Student: The target is a phage envelope protein from Legionella: MQNTPSNIAIKIKDLCVARAKSPGDFTEFTNQLMALGVIRQTYDVLEDSLYFYSKDTMLYRLALSETTNKANQTKFIFGDSLDEARVKNAIENLDTKKLSVFEFHRELAQAGIVYVSVFLNMKTIYYFGQDGKYFLEKY

The starting minibinder is: MKIAAIFLFFQLDMMIIYYRQLLEDGKLSKEDLEEFEENLEKYKEIFGLSEEDEEFLEDLLEELKEEYEEQQKEKS

In silico complex, binder last:
Amino acid sequence: MQNTPSNIAIKIKDLCVARAKSPGDFTEFTNQLMALGVIRQTYDVLEDSLYFYSKDTMLYRLALSETTNKANQTKFIFGDSLDEARVKNAIENLDTKKLSVFEFHRELAQAGIVYVSVFLNMKTIYYFGQDGKYFLEKY
Amino acid sequence: MKIAAIFLFFQLDMMIIYYRQLLEDGKLSKEDLEEFEENLEKYKEIFGLSEEDEEFLEDLLEELKEEYEEQQKEKS
């Protein structure tokens, strides 16, 4: 079986579609990504884009803002430094339905988050701030 | 078992992008619209959505239905 980067990108796209249609087990999703050679998934808050990386290559980019948040990209004001307490509060409020997904994106930006990176082998999510600080969450 | 909030965010965005892409490609079918509605109900049941998120997704569904109907008129 030939696994070129373009072939892998198609498989990642198909996997994302399958997961979007069958919501649920994130661990299964990450295992399937790992089987394709993905070691890191990064959300770029400014671009509103997901990137999927192998060790050596960016395999696939999914641009979220093109369809959901075009007007909102111009509204977000990014904080200058990581406000960890604000991010954690936003996470809790999203989980308890006190915050919309739309408002959550704004909260990430205002709390100074620039990247959210999932390191799949470590089962760890990093939240990186404008000032180079970070915190992490295990899953 | 609690799913980290960021993953709910990604799953909702991926669903929205999927159906919008079908519409842009002229490949959105009536069955796809029914599937989107079913998936929205599943997300409400499994993850629980805020009232604002539900309203946003319902507005999106209505927009897709209107665009689908417009595309069908252009084919006749």

Tutor: Every structure and effect on binding here comes from computation rather than experiment.

Student: Is the binder predicted to attach better after F9Y?

Tutor: No, about as before. In the first helix, binder Phe9 packs against target Tyr43, Val101, Phe104 and His105. Tyrosine adds hydrogen bonds to target Tyr43 and Asp48 but loses Phe104, perhaps an even trade. The starting design remains the reference.

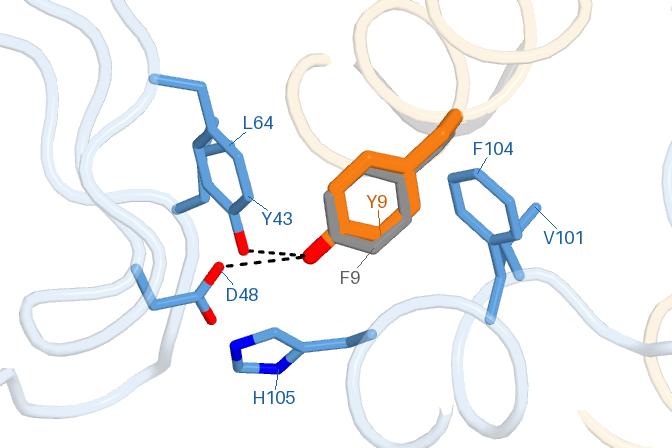
F9Y near target Tyr43, Asp48 and Phe104, with the old side chain gray, the new orange and target residues blue. Each close-up shows one of several predicted models, with close polar atoms joined by dashes; some don't hold up in repeat predictions, and the text doesn't count them.

Student: What does I6T+Y18W do to the interaction?

Tutor: It is predicted to loosen it. In the reference, binder Ile6 meets target Phe104, while binder Tyr18 touches target Val17 and hydrogen-bonds to Lys21. The variant cannot be placed reliably, so either mutation could be responsible. Neither is kept.

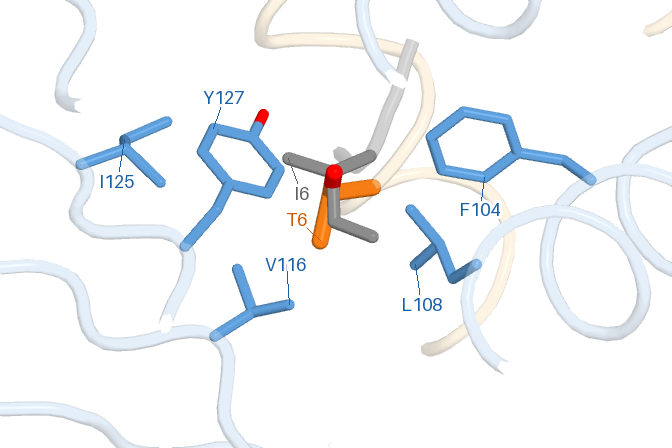
I6T near target Phe104, Val116 and Ile125.

Student: Is binding preserved in the M14L+I17H variant?

Tutor: Preserved and greatly improved, in the prediction. Binder Met14 touches target Cys16 and Leu62; leucine covers Cys16, Arg19 and Ala20. Binder Ile17 touches only target Leu64; histidine also reaches Leu62 and hydrogen-bonds to Thr67. Wider packing plus a polar anchor may explain the gain, though the credit cannot be divided. This becomes the reference.

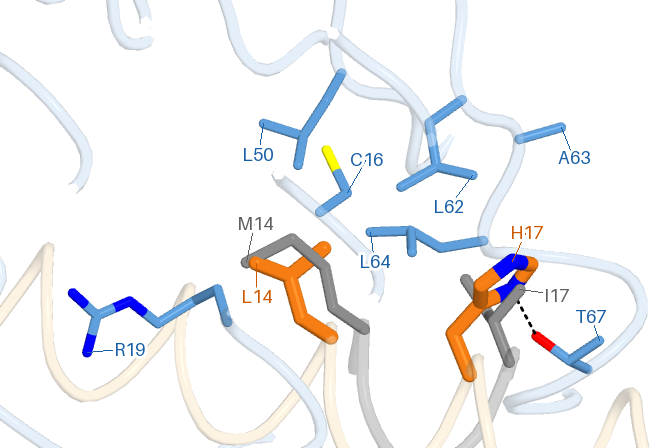
M14L+I17H near target Cys16, Arg19, Leu62, Leu64 and Thr67.

Student: Is I6L+F56K likely to hurt the interaction?

Tutor: Yes, the predicted damage is large. Binder Ile6 now nestles among target Phe104, Val116 and Ile125, and leucine loses Val116. In the third helix, binder Lys56 touches target Phe102 as phenylalanine does. Altered branching at 6 or a charge beside that ring could be at fault. Both are dropped.

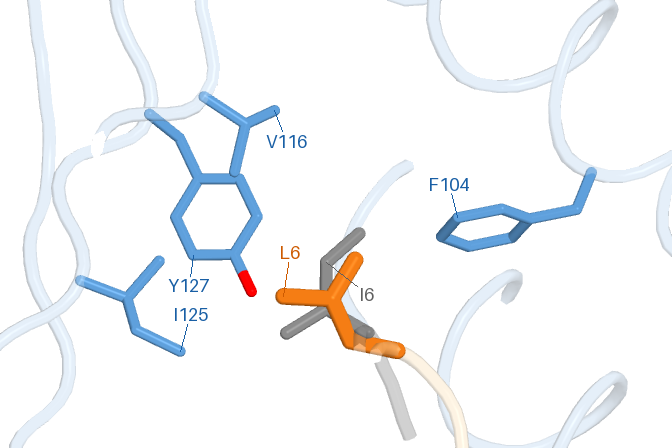
I6L near target Phe104, Val116 and Ile125.

Student: Does D53R gain or lose affinity against the reference?

Tutor: It loses a great deal of predicted affinity and is discarded. Binder Asp53 sits against target Ser100 and Val101, hydrogen-bonding to the Val101 backbone. Arginine only grazes Ser100. A short carboxylate can accept a backbone hydrogen bond, which a long, positive donor presumably cannot replace.

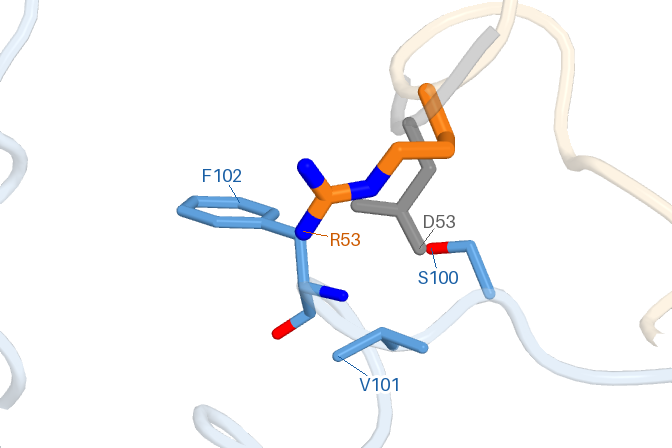
D53R near target Ser100, Val101 and Phe102, with the old binder overlaid on the new pose.

Student: Does the binder attach better after D13Q?

Tutor: Yes, it is predicted to. Binder Asp13 forms a salt bridge with target Lys70 but lies near the equally negative Asp48. Glutamine gives up the bridge and hydrogen-bonds to target Asp48 and Tyr43, apparently turning repulsion into attraction. It joins the reference.

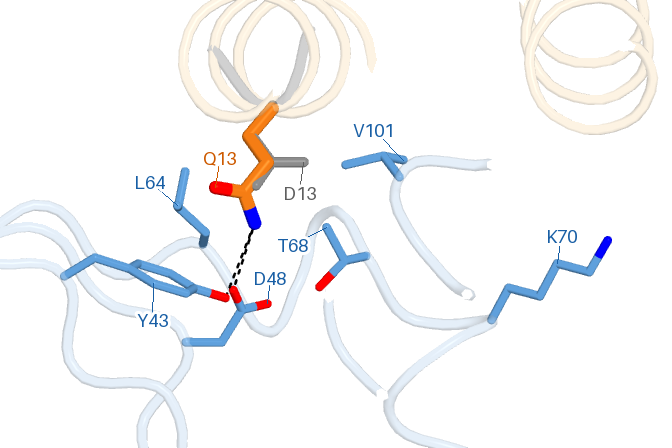
D13Q near target Tyr43, Asp48 and Lys70.

Student: What does M15V do to the interaction?

Tutor: Nothing notable is predicted. Binder Met15 skims target Ala20. Valine packs against it, but binder Leu14 loses that contact, so the changes may cancel. Methionine stays.

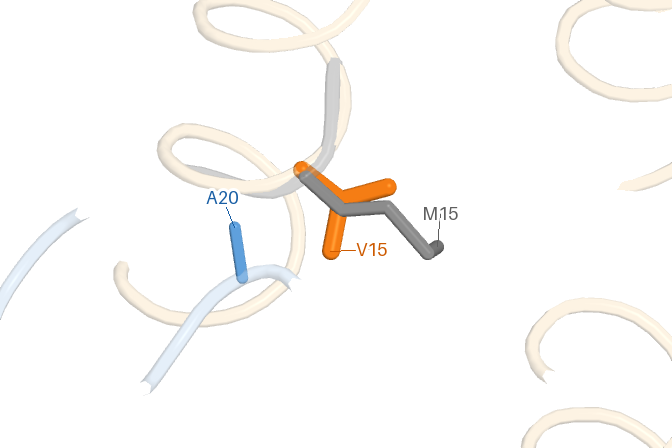
M15V beside target Ala20.

Student: Is binding preserved with R20H?

Tutor: Yes, predicted binding is essentially preserved. Binder Arg20 and the replacement histidine both lean on target Thr67, suggesting that arginine's charge matters little here. The reference stands.

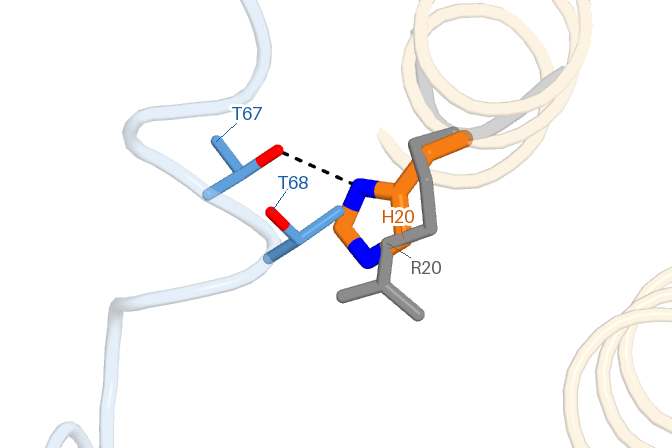
R20H near target Thr67 and Thr68.

Student: Is K2I likely to hurt?

Tutor: No, the modelled interaction stays about the same. Binder Lys2, in the opening loop, forms a salt bridge with target Asp95, whereas isoleucine finds no lasting partner. That bridge seems dispensable, as water-exposed ones often are. Lysine stays.

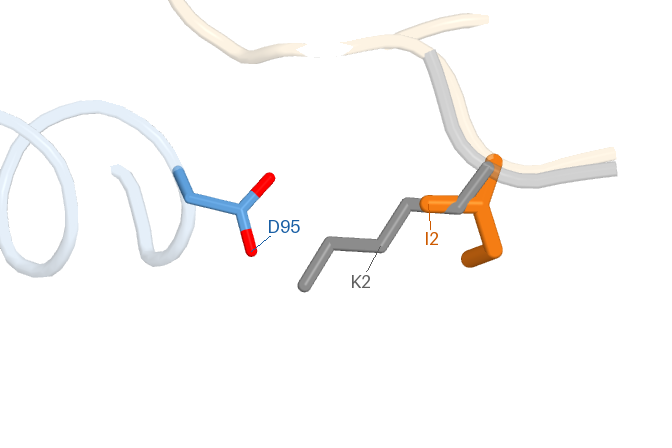
K2I beside target Asp95.

Student: Does F7D+F10I gain or lose affinity?

Tutor: Neither; predicted affinity is conserved. Binder Phe7 contacts target Phe26, Val118, Ile125 and Tyr139. Aspartate keeps only Phe26 but pairs with target Arg19. Binder Ile10 touches target Tyr43 and Leu50, as Phe10 does. Gains and losses may offset each other, and the pair is not adopted.

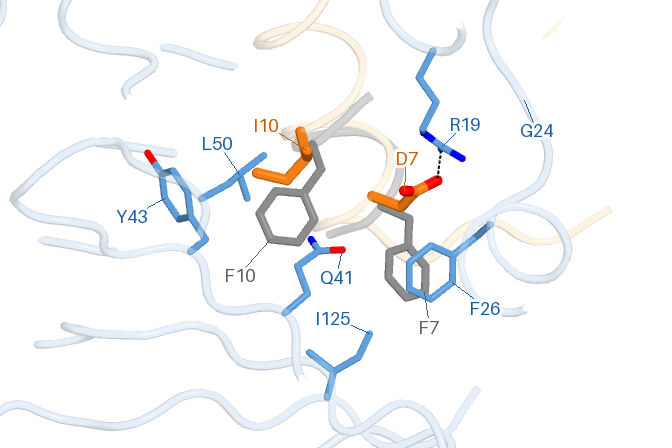
F7D+F10I near target Arg19, Phe26, Tyr43 and Leu50.

Student: Does E24S make the binder attach better?

Tutor: No, the prediction is about as before. Binder Glu24 only brushes target Glu66, and serine makes no stable contact, so this position looks peripheral. The reference is unchanged.

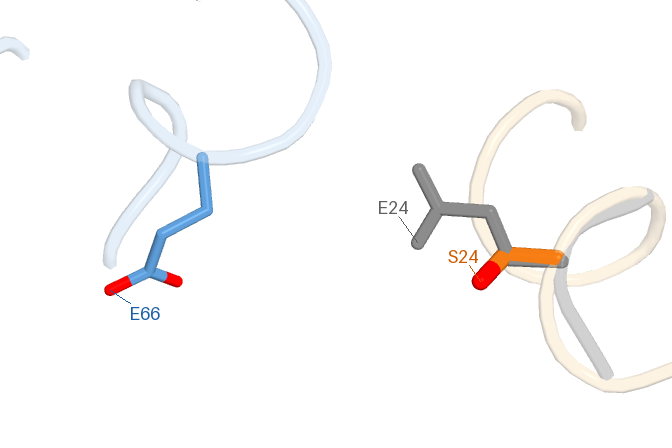
E24S beside target Glu66.

Student: What does A4P+Y43H do to the interaction?

Tutor: It is predicted to tighten it. Binder Ala4 hardly reaches the target, while proline rests against target Phe26 and Tyr139. In the second helix, binder His43 retains tyrosine's contact with target Pro23. Proline suits aromatic neighbors and may stiffen the loop, but its contribution is not isolated. Both are carried forward.

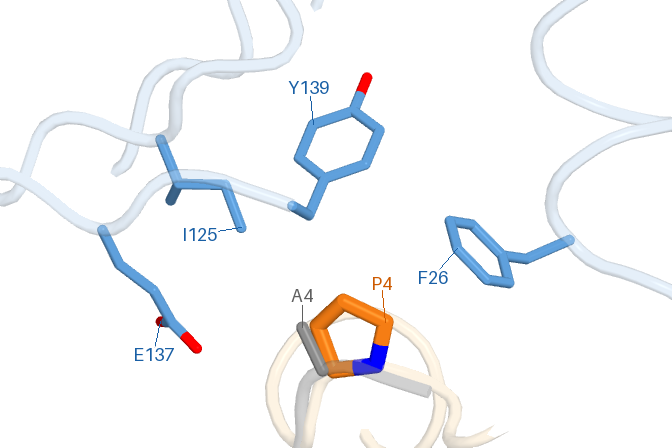
A4P near target Phe26, Ile125 and Tyr139.

Student: Is binding preserved with G48N?

Tutor: No, predicted binding drops sharply. Binder Gly48, in the loop after the second helix, just skirts target Lys97. Asparagine packs against it, yet distant binder Ile3 and Pro4 lose target Phe26. The local contact does not explain the drop; perhaps the turn needs glycine's flexibility. Glycine stays.

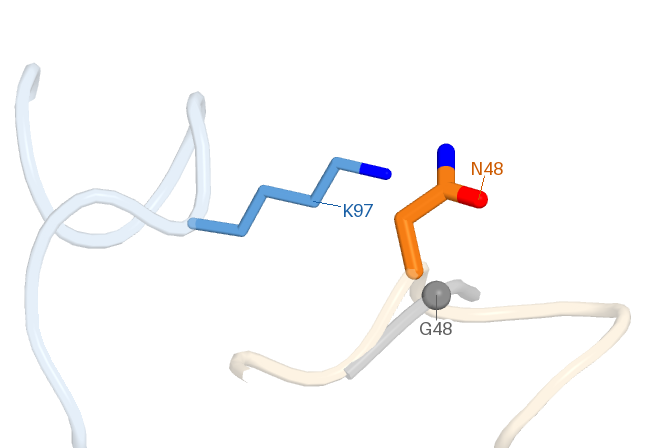
G48N beside target Lys97.

Student: Is F7D alone likely to hurt?

Tutor: No, it is expected to help, and it enters the reference. Binder Phe7 here touches target Phe26, Thr30, Val118 and Tyr139. Aspartate again keeps Phe26 and bridges to target Arg19, while binder Met1 and Ile3 settle against target Asp25. Charge pairing plausibly outweighs the lost packing. The earlier neutral result could reflect either F10I or the absence of A4P+Y43H.

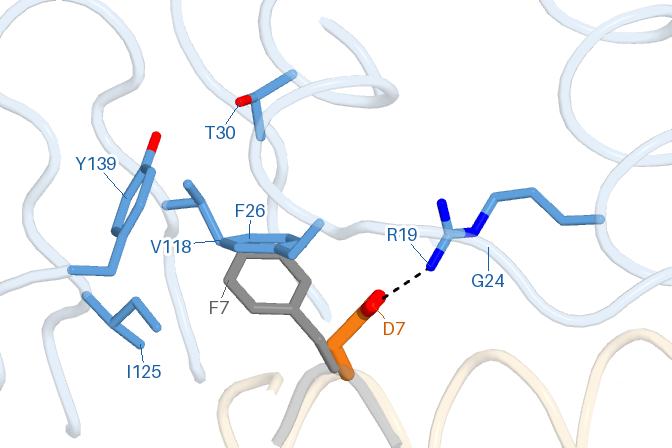
F7D near target Arg19, Phe26 and Tyr139.

Student: Does S50Q gain or lose affinity?

Tutor: Neither, by prediction. Binder Ser50, in the loop before the third helix, touches target Lys97. Glutamine also reaches Leu99 and Ser100, but that extra contact brings no evident benefit. Serine stays.

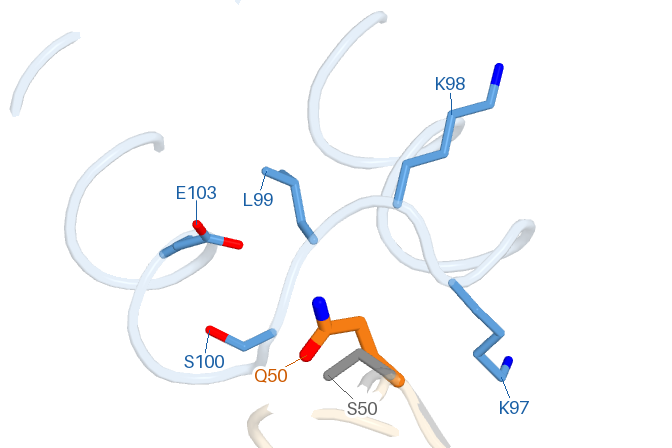
S50Q near target Lys97, Leu99 and Ser100.

Student: Does the binder attach better after F56E?

Tutor: No, predicted attachment is about the same, so Phe56 stays. Glutamate abandons its contact with target Phe102, suggesting that the binder's ring is optional. That casts suspicion on I6L in the earlier pair, although lysine at 56 could behave differently from glutamate.

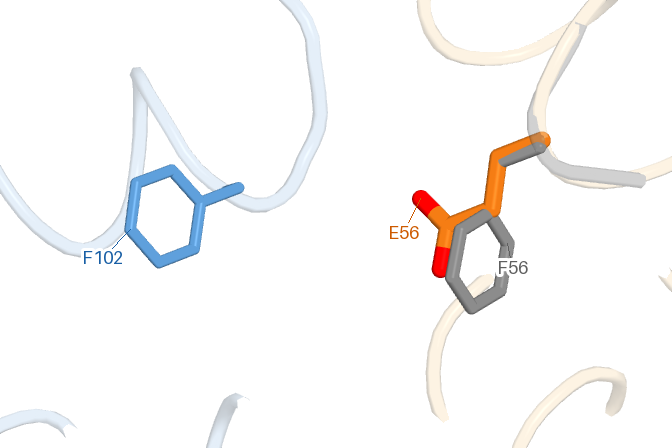
F56E beside target Phe102.

Student: Which design is best overall?

Tutor: The one combining A4P+F7D+D13Q+M14L+I17H+Y43H, predicted to bind far better than the start: MKIPAIDLFFQLQLMIHYYRQLLEDGKLSKEDLEEFEENLEKHKEIFGLSEEDEEFLEDLLEELKEEYEEQQKEKS

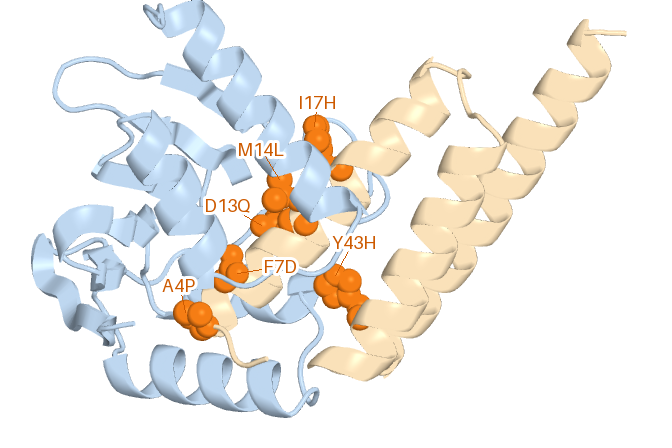
The final complex, with the target pale blue, the binder pale orange and side chains that differ from the start as orange spheres.

Student: What does this target want from a binder?

Tutor: The predictions favor a first helix that mixes hydrophobic packing with matched polar groups. On the packing side, they favor binder Ile6 against target Phe104, Val116 and Ile125, an aromatic at 9 by target Val101 and His105, and a hydrophobe at 10 by target Tyr43 and Leu50. On the polar side, they favor binder Asp7 facing target Arg19 and a neutral hydrogen-bond donor at 13 facing target Asp48.

Binder Leu14 by target Cys16 and His17 by target Leu64 are favored as a pair, as are binder Pro4 by target Phe26 and His43 by target Pro23. Further along, the predictions favor keeping binder Gly48, and a short acceptor at 53 for the target's Val101 backbone.

They disfavor arginine at 53, asparagine at 48 and an acid facing target Asp48, and counsel caution in changing Ile6 or Tyr18, though neither is varied alone. Binder positions 2, 15, 20, 24 and 50 appear tolerant, and extra contact by itself is no guarantee of better predicted binding.